A glutamate on one helix of the bacterial protein HhA offers a charged foothold at the site considered here, with a histidine about a turn away and nonpolar side chains nearby. The binder is a nanobody of 124 residues, numbered sequentially along its chain. All structures and all gains or losses in binding are computed, and none has been checked by experiment.

Target sequence: MIHLFSAGIKMAKTKQEWLYQLRRCSSVNTLEKIIHKNRDSLLNSERESFNSAADHRLAELITGKLYDRIPKEIWKYVR

Starting nanobody: QVQLVESGGGLVQAGDSLRLACAASGITFSTYSMGWFRQAPGKEREYIARISRSGKYTYYADSVKGRYTISRDNAKNTAYLQMNSLKPEDTANYYCAAALRLYVGTSESDYDYWGQGTQVTVSS

Predicted structure:
């Protein structure tokens, strides 16, 4: 999700907003790069949402499918 | 069965260097982030360094930054910790740890598997 506010206040992204952005990655290597590039700019309140979105996107890249929810049997490839 | 086996510890003098190795088996090593922690007598285990699964991203605790280098060789299923300019306060049991997650932090709870440790003793 692109930041929508122009007031100079950084708004915390939700998991779904992060996932939307991460879905532009087409490979695990690119996902790793994006994860490490973003680490220093995350608000503390965003870390769990970002990490959850990253795990979700990794599962999608490994399986080649998009999911609203990652199936239980797929989680073993991510965490 | 997952195993992480540390080696390369020993007794050295202040100012010396040591290279620790962590040999992994029972996992697809190239999908795991790796970390090193240490525990001095009477203290809690502390984070030292971590390396991403590709090896491209490395991070260090301030106490070792500039003196320690973490690396990995995915073809050999091995992670390494090069320790230079060793000090008596570096005396500790050193543990490697592995985590499947693509990104991990400095908490022990981020890591899924742990080695048994290798002792490093630095005399003055």
């Amino acid at each position: 999700m692109i930041h929508l506010f122009s007031a100079g206040i950084k708004m915390a992204k939700t998991k779904q907003e992060w996932l939307y952005q991460l879905r532009r990655c087409s490979s695990v290597n690119t996902l790793e790069k994006i994860i490490h590039k973003n680490r220093d700019s995350l608000l503390n309140s965003e870390r769990e949402s970002f990490n959850s979105a990253a795990d979700h996107r990794l599962a999608e890249l490994i399986t080649g499918k998009l999911y609203d929810r990652i199936p239980k049997e797929i989680w073993k490839y991510v965490r | 069965q997952v195993q992480l086996v540390e080696s390369g510890g020993g007794l050295v003098q202040a100012g010396d260097s040591l290279r620790l190795a962590c040999a992994a088996s029972g996992i697809t090593f190239s999908t795991y982030s790796m970390g090193w922690f240490r525990q001095a007598p009477g203290k809690e285990r502390e984070y030292i360094a971590r390396i991403s699964r590709s090896g491209k991203y490395t991070y260090y605790a301030d106490s070792v930054k500039g003196r320690y280098t973490i690396s990995r060789d995915n073809a050999k299923n091995t992670a390494y910790l090069q320790m230079n300019s060793l000090k008596p306060e570096d005396t500790a049991n050193y543990y490697c740890a592995a985590a499947l997650r693509l990104y991990v932090g400095t908490s022990e709870s981020d890591y899924d598997y742990w080695g048994q440790g290798t002792q490093v003793t630095v005399s003055s």

Each variant is built on the best design so far, called the reference, and compared with it.

## Variant 1: R50Y

Binder Arg50, in CDR2, lies close to the like charge of target Arg39. The replacement R50Y is predicted to boost binding and is carried forward. Tyr50 rests against target His36, so the gain probably comes from exchanging a repulsion for an aromatic contact.

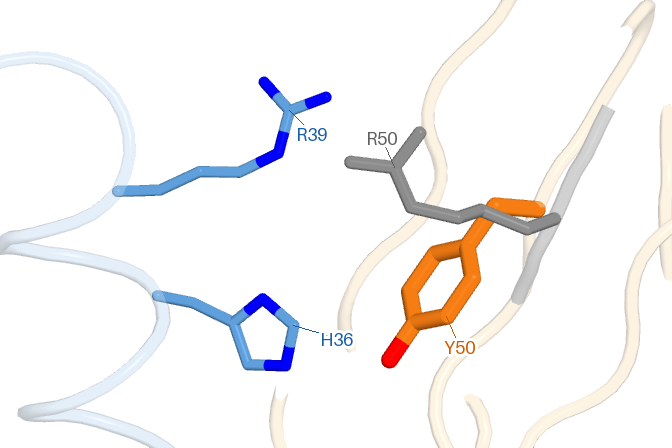
R50Y beside target His36 and Arg39, with the old side chain gray, the new one orange and target residues blue. Throughout, dashed lines are the polar contacts of just the one model drawn; the description keeps to bonds found in a majority of the models.

## Variant 2: T31F

T31F alters a CDR1 threonine that has no lasting contact with the target. The predicted effect is strongly negative. Phe31 finds no steady partner either, while binder Arg53 gains a hydrogen bond to target Asn29. These contacts do not explain the loss.

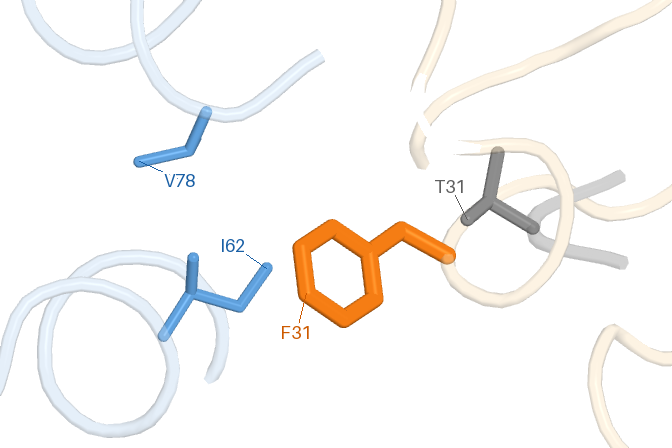
T31F with target Ile62 and Val78.

## Variant 3: Y57K

Binder Tyr57, in CDR2, lies across target Glu32, Lys33 and His36. With Y57K, the nanobody is much less likely to bind, by the model, and no reliable pose emerges. A flexible lysine presumably cannot stand in for a flat ring over this stretch of helix.

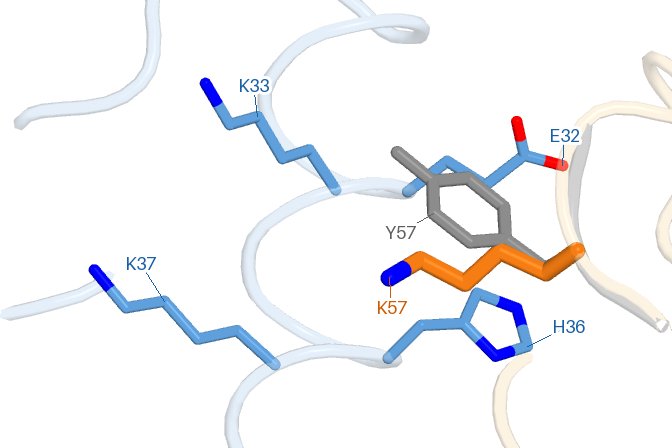
Y57K, overlaid on the reference pose, with target Glu32, Lys33, His36 and Lys37.

## Variant 4: R53Y

R53Y replaces a CDR2 arginine that only grazes target Val28, Glu32 and Leu58. It is predicted to diminish binding sharply. Tyr53 leans on Glu32, but the pose shifts: binder Ser54 loses its backbone hydrogen bond to Glu32, and binder Tyr57 and Leu100 part from target Lys33 and Tyr77, respectively. The rigid ring seems to fit only at its neighbours' expense.

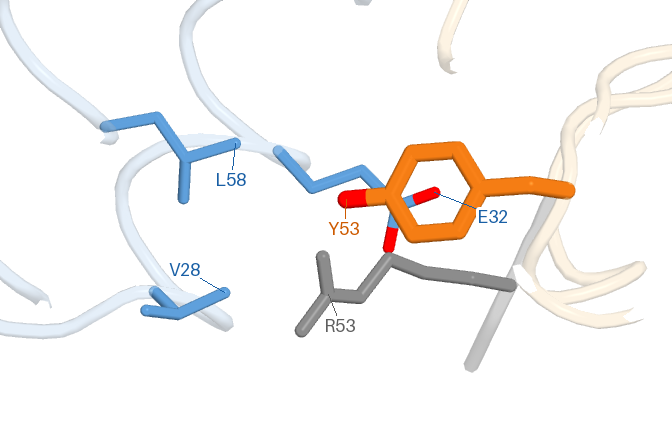
R53Y with target Val28, Glu32 and Leu58.

## Variant 5: Y57E

Y57E puts an acid in place of the binder ring that covers target Glu32, Lys33 and His36. Again the predicted effect is strongly negative, and the model cannot place the nanobody with confidence. Since both charges fare badly, loss of the ring is a likelier cause than the sign of the charge.

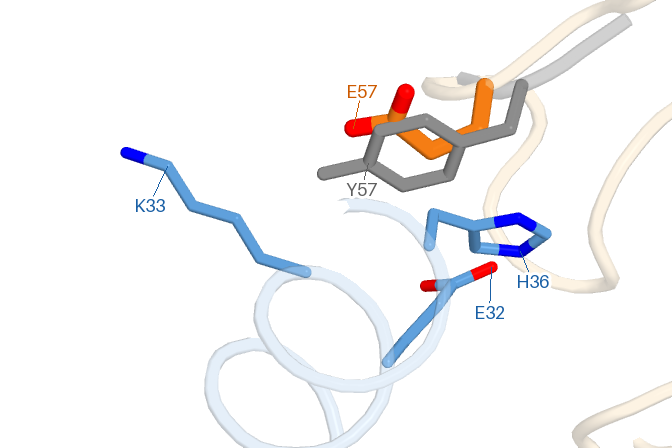
Y57E with target Glu32, Lys33 and His36.

## Variant 6: L100W+R101H+Y103N

All three replacements fall in CDR3. Leu100 touches target Tyr77, Val78 and Arg79. Arg101 forms a salt bridge with target Asp55 but also presses against the like-charged Arg79. Tyr103 contacts target Ile35, Arg39 and Asn51 and hydrogen-bonds to Arg47. The variant is more likely to bind, by the model, and becomes the reference.

Trp100 spreads over target Asp55, Leu58, Ile62, Trp75, Val78 and Arg79, and hydrogen-bonds to the Val78 backbone. His101 hydrogen-bonds to both Asp55 and Arg79. Asn103 nestles against target Ile35, Phe50 and Asn51, with a hydrogen bond to the last. Binder Arg53 also gains packing on target Val28, a hydrogen bond to Asn29 and a salt bridge with Glu32. Fuller nonpolar burial and less repulsion are plausible causes, though no single replacement can be credited.

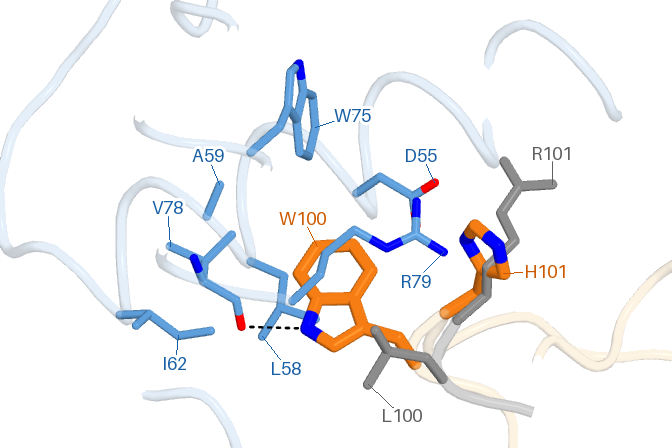
L100W and R101H with target Asp55, Leu58, Ala59, Ile62, Trp75, Val78 and Arg79.

## Variant 7: Y32F+Y57F+L102Y

In the binder, Tyr32 brushes target Arg79, Tyr57 covers Glu32, Lys33 and His36, and Leu102 sits among Leu31, Ile35 and Leu58. Together, the replacements are predicted to diminish binding greatly. Phe32 has no steady partner, Phe57 keeps the tyrosine's contacts, and Tyr102 abandons the nonpolar cluster for target Asn51. Binder Arg53 and His101 also lose hydrogen bonds. A poor fit at 102 is a reasonable suspect, but is not tested alone.

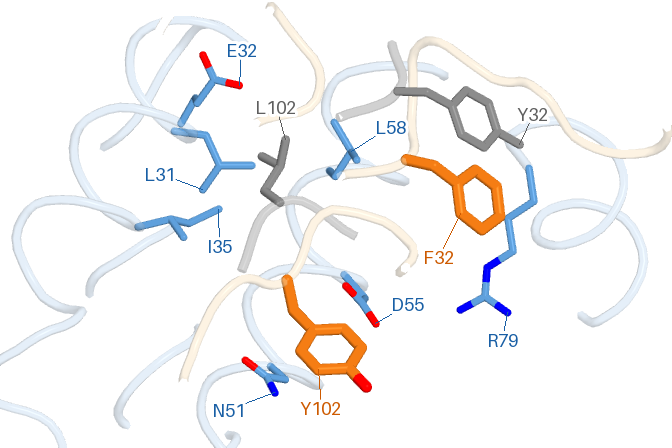
L102Y and Y32F with target Leu31, Glu32, Ile35, Asn51, Asp55, Leu58 and Arg79.

## Variant 8: N103S

N103S shortens the binder side chain that meets target Ile35 and Phe50 and hydrogen-bonds to Asn51. The predicted effect is negative. Ser103 holds no steady contact, and nearby binder His101 and Val104 lose their hydrogen bonds to target Arg79 and Arg39, respectively. Serine appears too short to anchor this part of the loop.

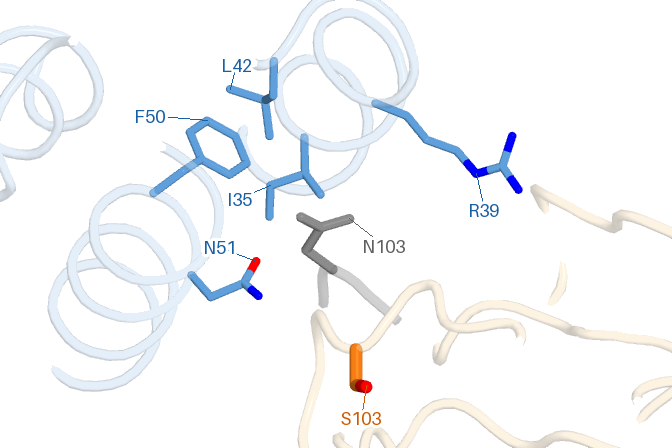
N103S with target Ile35, Arg39, Leu42, Phe50 and Asn51.

## Variant 9: S54F

Binder Ser54 hydrogen-bonds to target Glu32 through both backbone and side chain. S54F leaves the nanobody far less likely to bind, by the model. Phe54 touches target Val28 instead, binder Ser52 also lets go of Glu32, and Arg53 loses target Val28 and Asn29. New contacts from binder Leu102 to target Ala54 and Asp55 apparently cannot make up for the dismantled polar network.

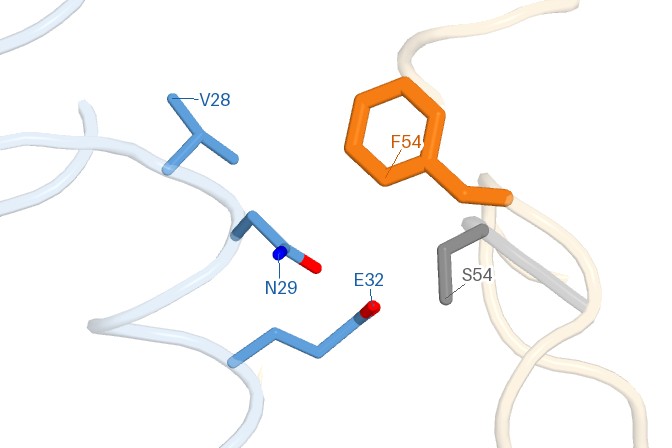
S54F with target Val28, Asn29 and Glu32.

## Variant 10: S54F+Y59M+G105S

Binder Ser54 bonds to target Glu32, Tyr59 hydrogen-bonds to His36 while lying against it and Arg39, and Gly105 skims Arg39. Replacing all three has a strongly negative predicted effect, and no dependable pose is found. S54F could suffice to explain this, so little is learned about the other two.

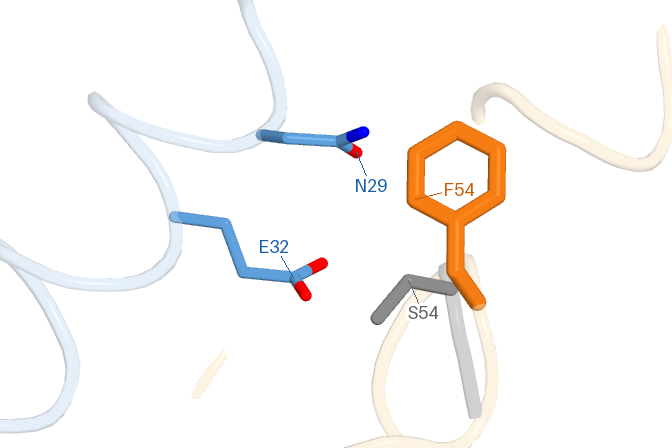
S54F, overlaid on the reference pose, with target Asn29 and Glu32.

## Variant 11: Y32V+R53K+N103L

Binder Tyr32 lightly touches target Arg79, Arg53 engages Val28, Asn29 and Glu32, and Asn103 meets Ile35, Phe50 and Asn51. This combination is predicted to diminish binding. Val32 makes no lasting contact, and Lys53 has only a backbone hydrogen bond to Glu32. Leu103 preserves the packing and adds target Arg39, but cannot hydrogen-bond to Asn51. Binder Trp100 and His101 also loosen. The lost polar contacts may be responsible, though the blame cannot be divided.

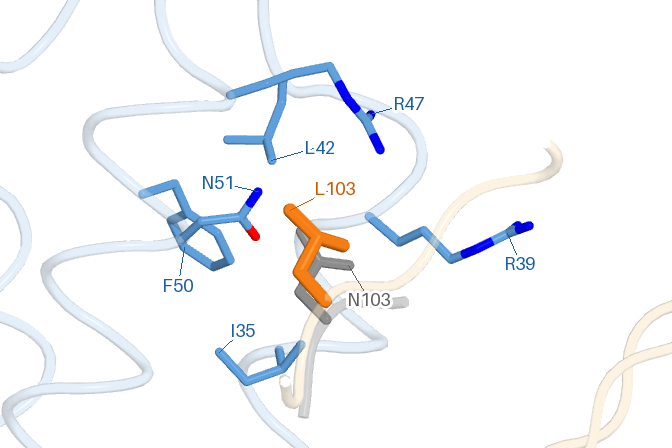
N103L with target Ile35, Arg39, Leu42, Arg47, Phe50 and Asn51.

## Variant 12: Y50R+W100L+N103Y

Three binder positions revert to their starting residues: Tyr50, now hydrogen-bonded to target His36; Trp100, on the patch around Trp75; and Asn103, bonded to Asn51. By the model, this variant is much less likely to bind. Arg50 again faces target Arg39, Leu100 reaches only Arg79, and Tyr103 packs without a hydrogen bond. Binder Arg53 and Asp112 lose their salt bridges. His101, which remains, seems unable to sustain the earlier gains alone.

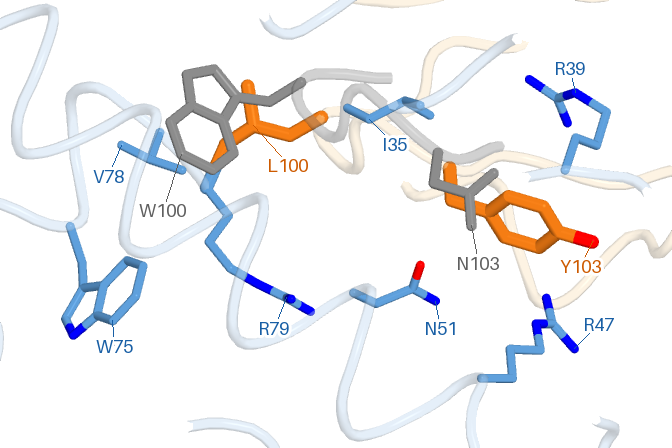
N103Y and W100L with target Ile35, Arg39, Arg47, Asn51, Trp75, Val78 and Arg79.

## Variant 13: Y59F

Binder Tyr59 lies against target His36 and Arg39 and hydrogen-bonds to the histidine. Y59F removes its hydroxyl. The predicted effect is about neutral, and the reference stays. Phe59 keeps both packing contacts without the hydrogen bond, suggesting that the hydroxyl contributes little.

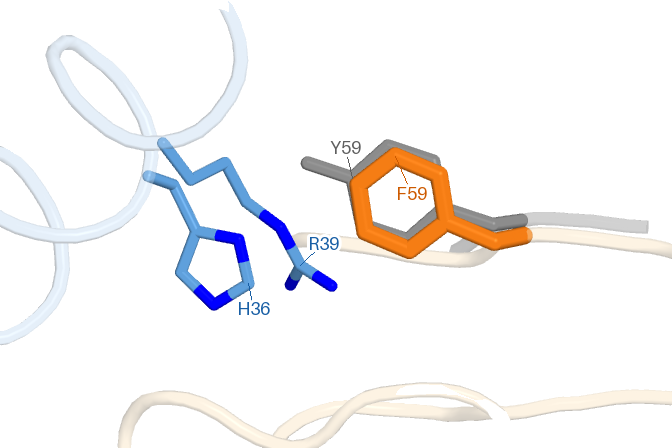
Y59F with target His36 and Arg39.

## Variant 14: Y57N+L102G+D112A

Binder Tyr57 covers target Glu32, Lys33 and His36, Leu102 contacts Leu31, Ile35 and Leu58, and Asp112 pairs with Arg79. The replacements are predicted to diminish binding severely, and the pose becomes uncertain. A ring, a nonpolar anchor and a salt bridge vanish at once, and any of these losses could matter.

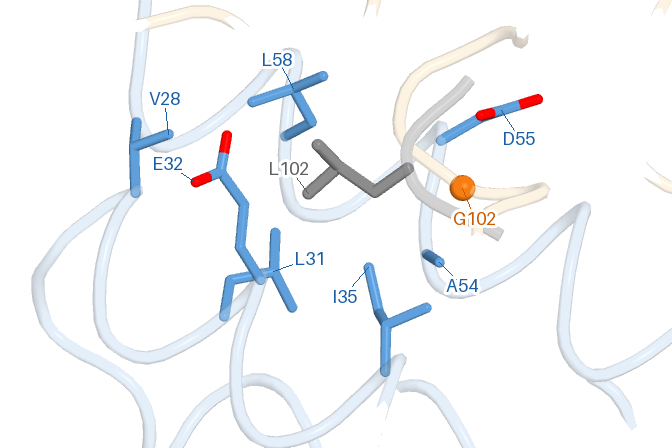
L102G with target Val28, Leu31, Glu32, Ile35, Ala54, Asp55 and Leu58.

## Variant 15: Y50F+R53K+D110S

Binder Tyr50 packs against and hydrogen-bonds to target His36, Arg53 engages Val28, Asn29 and Glu32, and Asp110 has no steady partner. The variant is less likely to bind, by the model. The binder's new Phe50 slips off His36, Lys53 again makes only a backbone bond to Glu32, and Ser110 stays unengaged. Binder His101 also loses its bond to target Arg79. Lysine seems unable to reproduce arginine's branching contacts, although R53K is never tested alone.

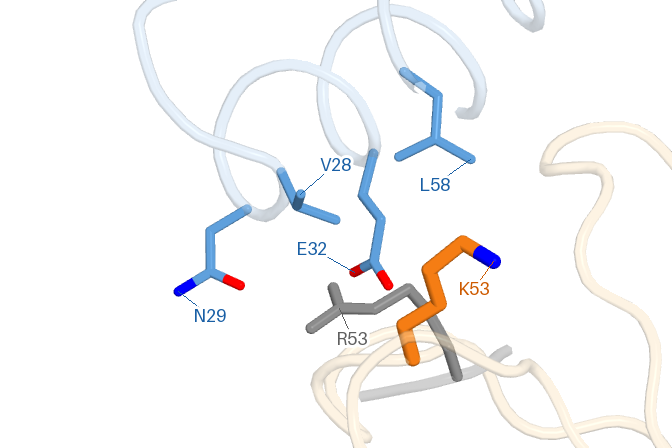
R53K with target Val28, Asn29, Glu32 and Leu58.

## Variant 16: G105R

G105R adds a long, charged side chain where CDR3 just skims target Arg39. The predicted effect is negative. Arg105 reaches target Asn51 and forms a salt bridge with Asp55, and other binder residues gain contacts too. However, binder His101 loses its bond to target Arg79, Asn103 its packing on Asn51, and Val104 its backbone bond to Arg39. Rearranging the loop probably costs more than the ion pair returns.

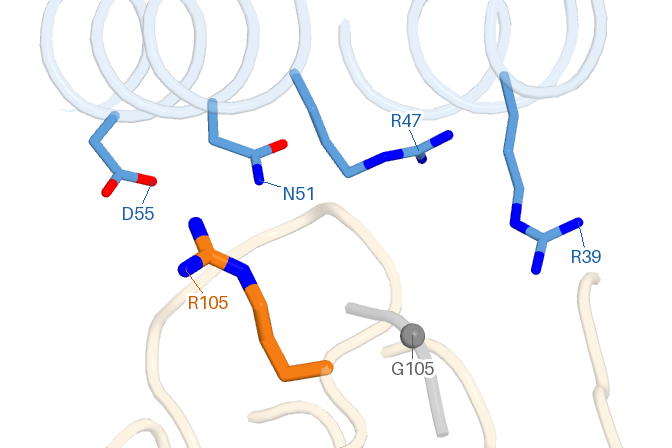
G105R with target Arg39, Arg47, Asn51 and Asp55.

## What the target asks of a binder

The best design is variant 6, carrying R50Y+L100W+R101H+Y103N. Its interface is modelled with confidence, and it is predicted to be far more likely to bind than the starting nanobody.

Final sequence: QVQLVESGGGLVQAGDSLRLACAASGITFSTYSMGWFRQAPGKEREYIAYISRSGKYTYYADSVKGRYTISRDNAKNTAYLQMNSLKPEDTANYYCAAAWHLNVGTSESDYDYWGQGTQVTVSS

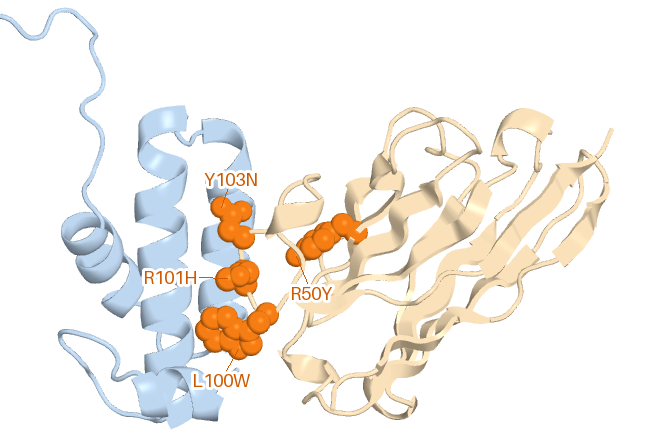
The final complex, with the target pale blue, the binder pale orange and side chains that differ from the start as orange spheres.

In CDR2, the predictions favor small hydrogen-bonding residues, Ser52 and Ser54, around target Glu32, with Arg53 supplying a salt bridge. They favor aromatic rings at binder positions 50, 57 and 59 around target His36; the hydroxyl at 59 appears optional.

In CDR3, the favored set is Trp100 on the nonpolar patch of target Leu58, Ile62, Trp75 and Val78, His101 between Asp55 and Arg79, Leu102 against Leu31, Ile35 and Leu58, and Asn103 reaching Asn51. Binder Val104 and Asp112 add links to target Arg39 and Arg79. Support for positions 100 to 102 comes only from combined replacements.

The predictions disfavor arginine at binder position 50, either charge at 57, bulky rings at 31, 53 or 54, serine at 103 and arginine at 105. At this site, a new contact is a poor bargain when it displaces an established network.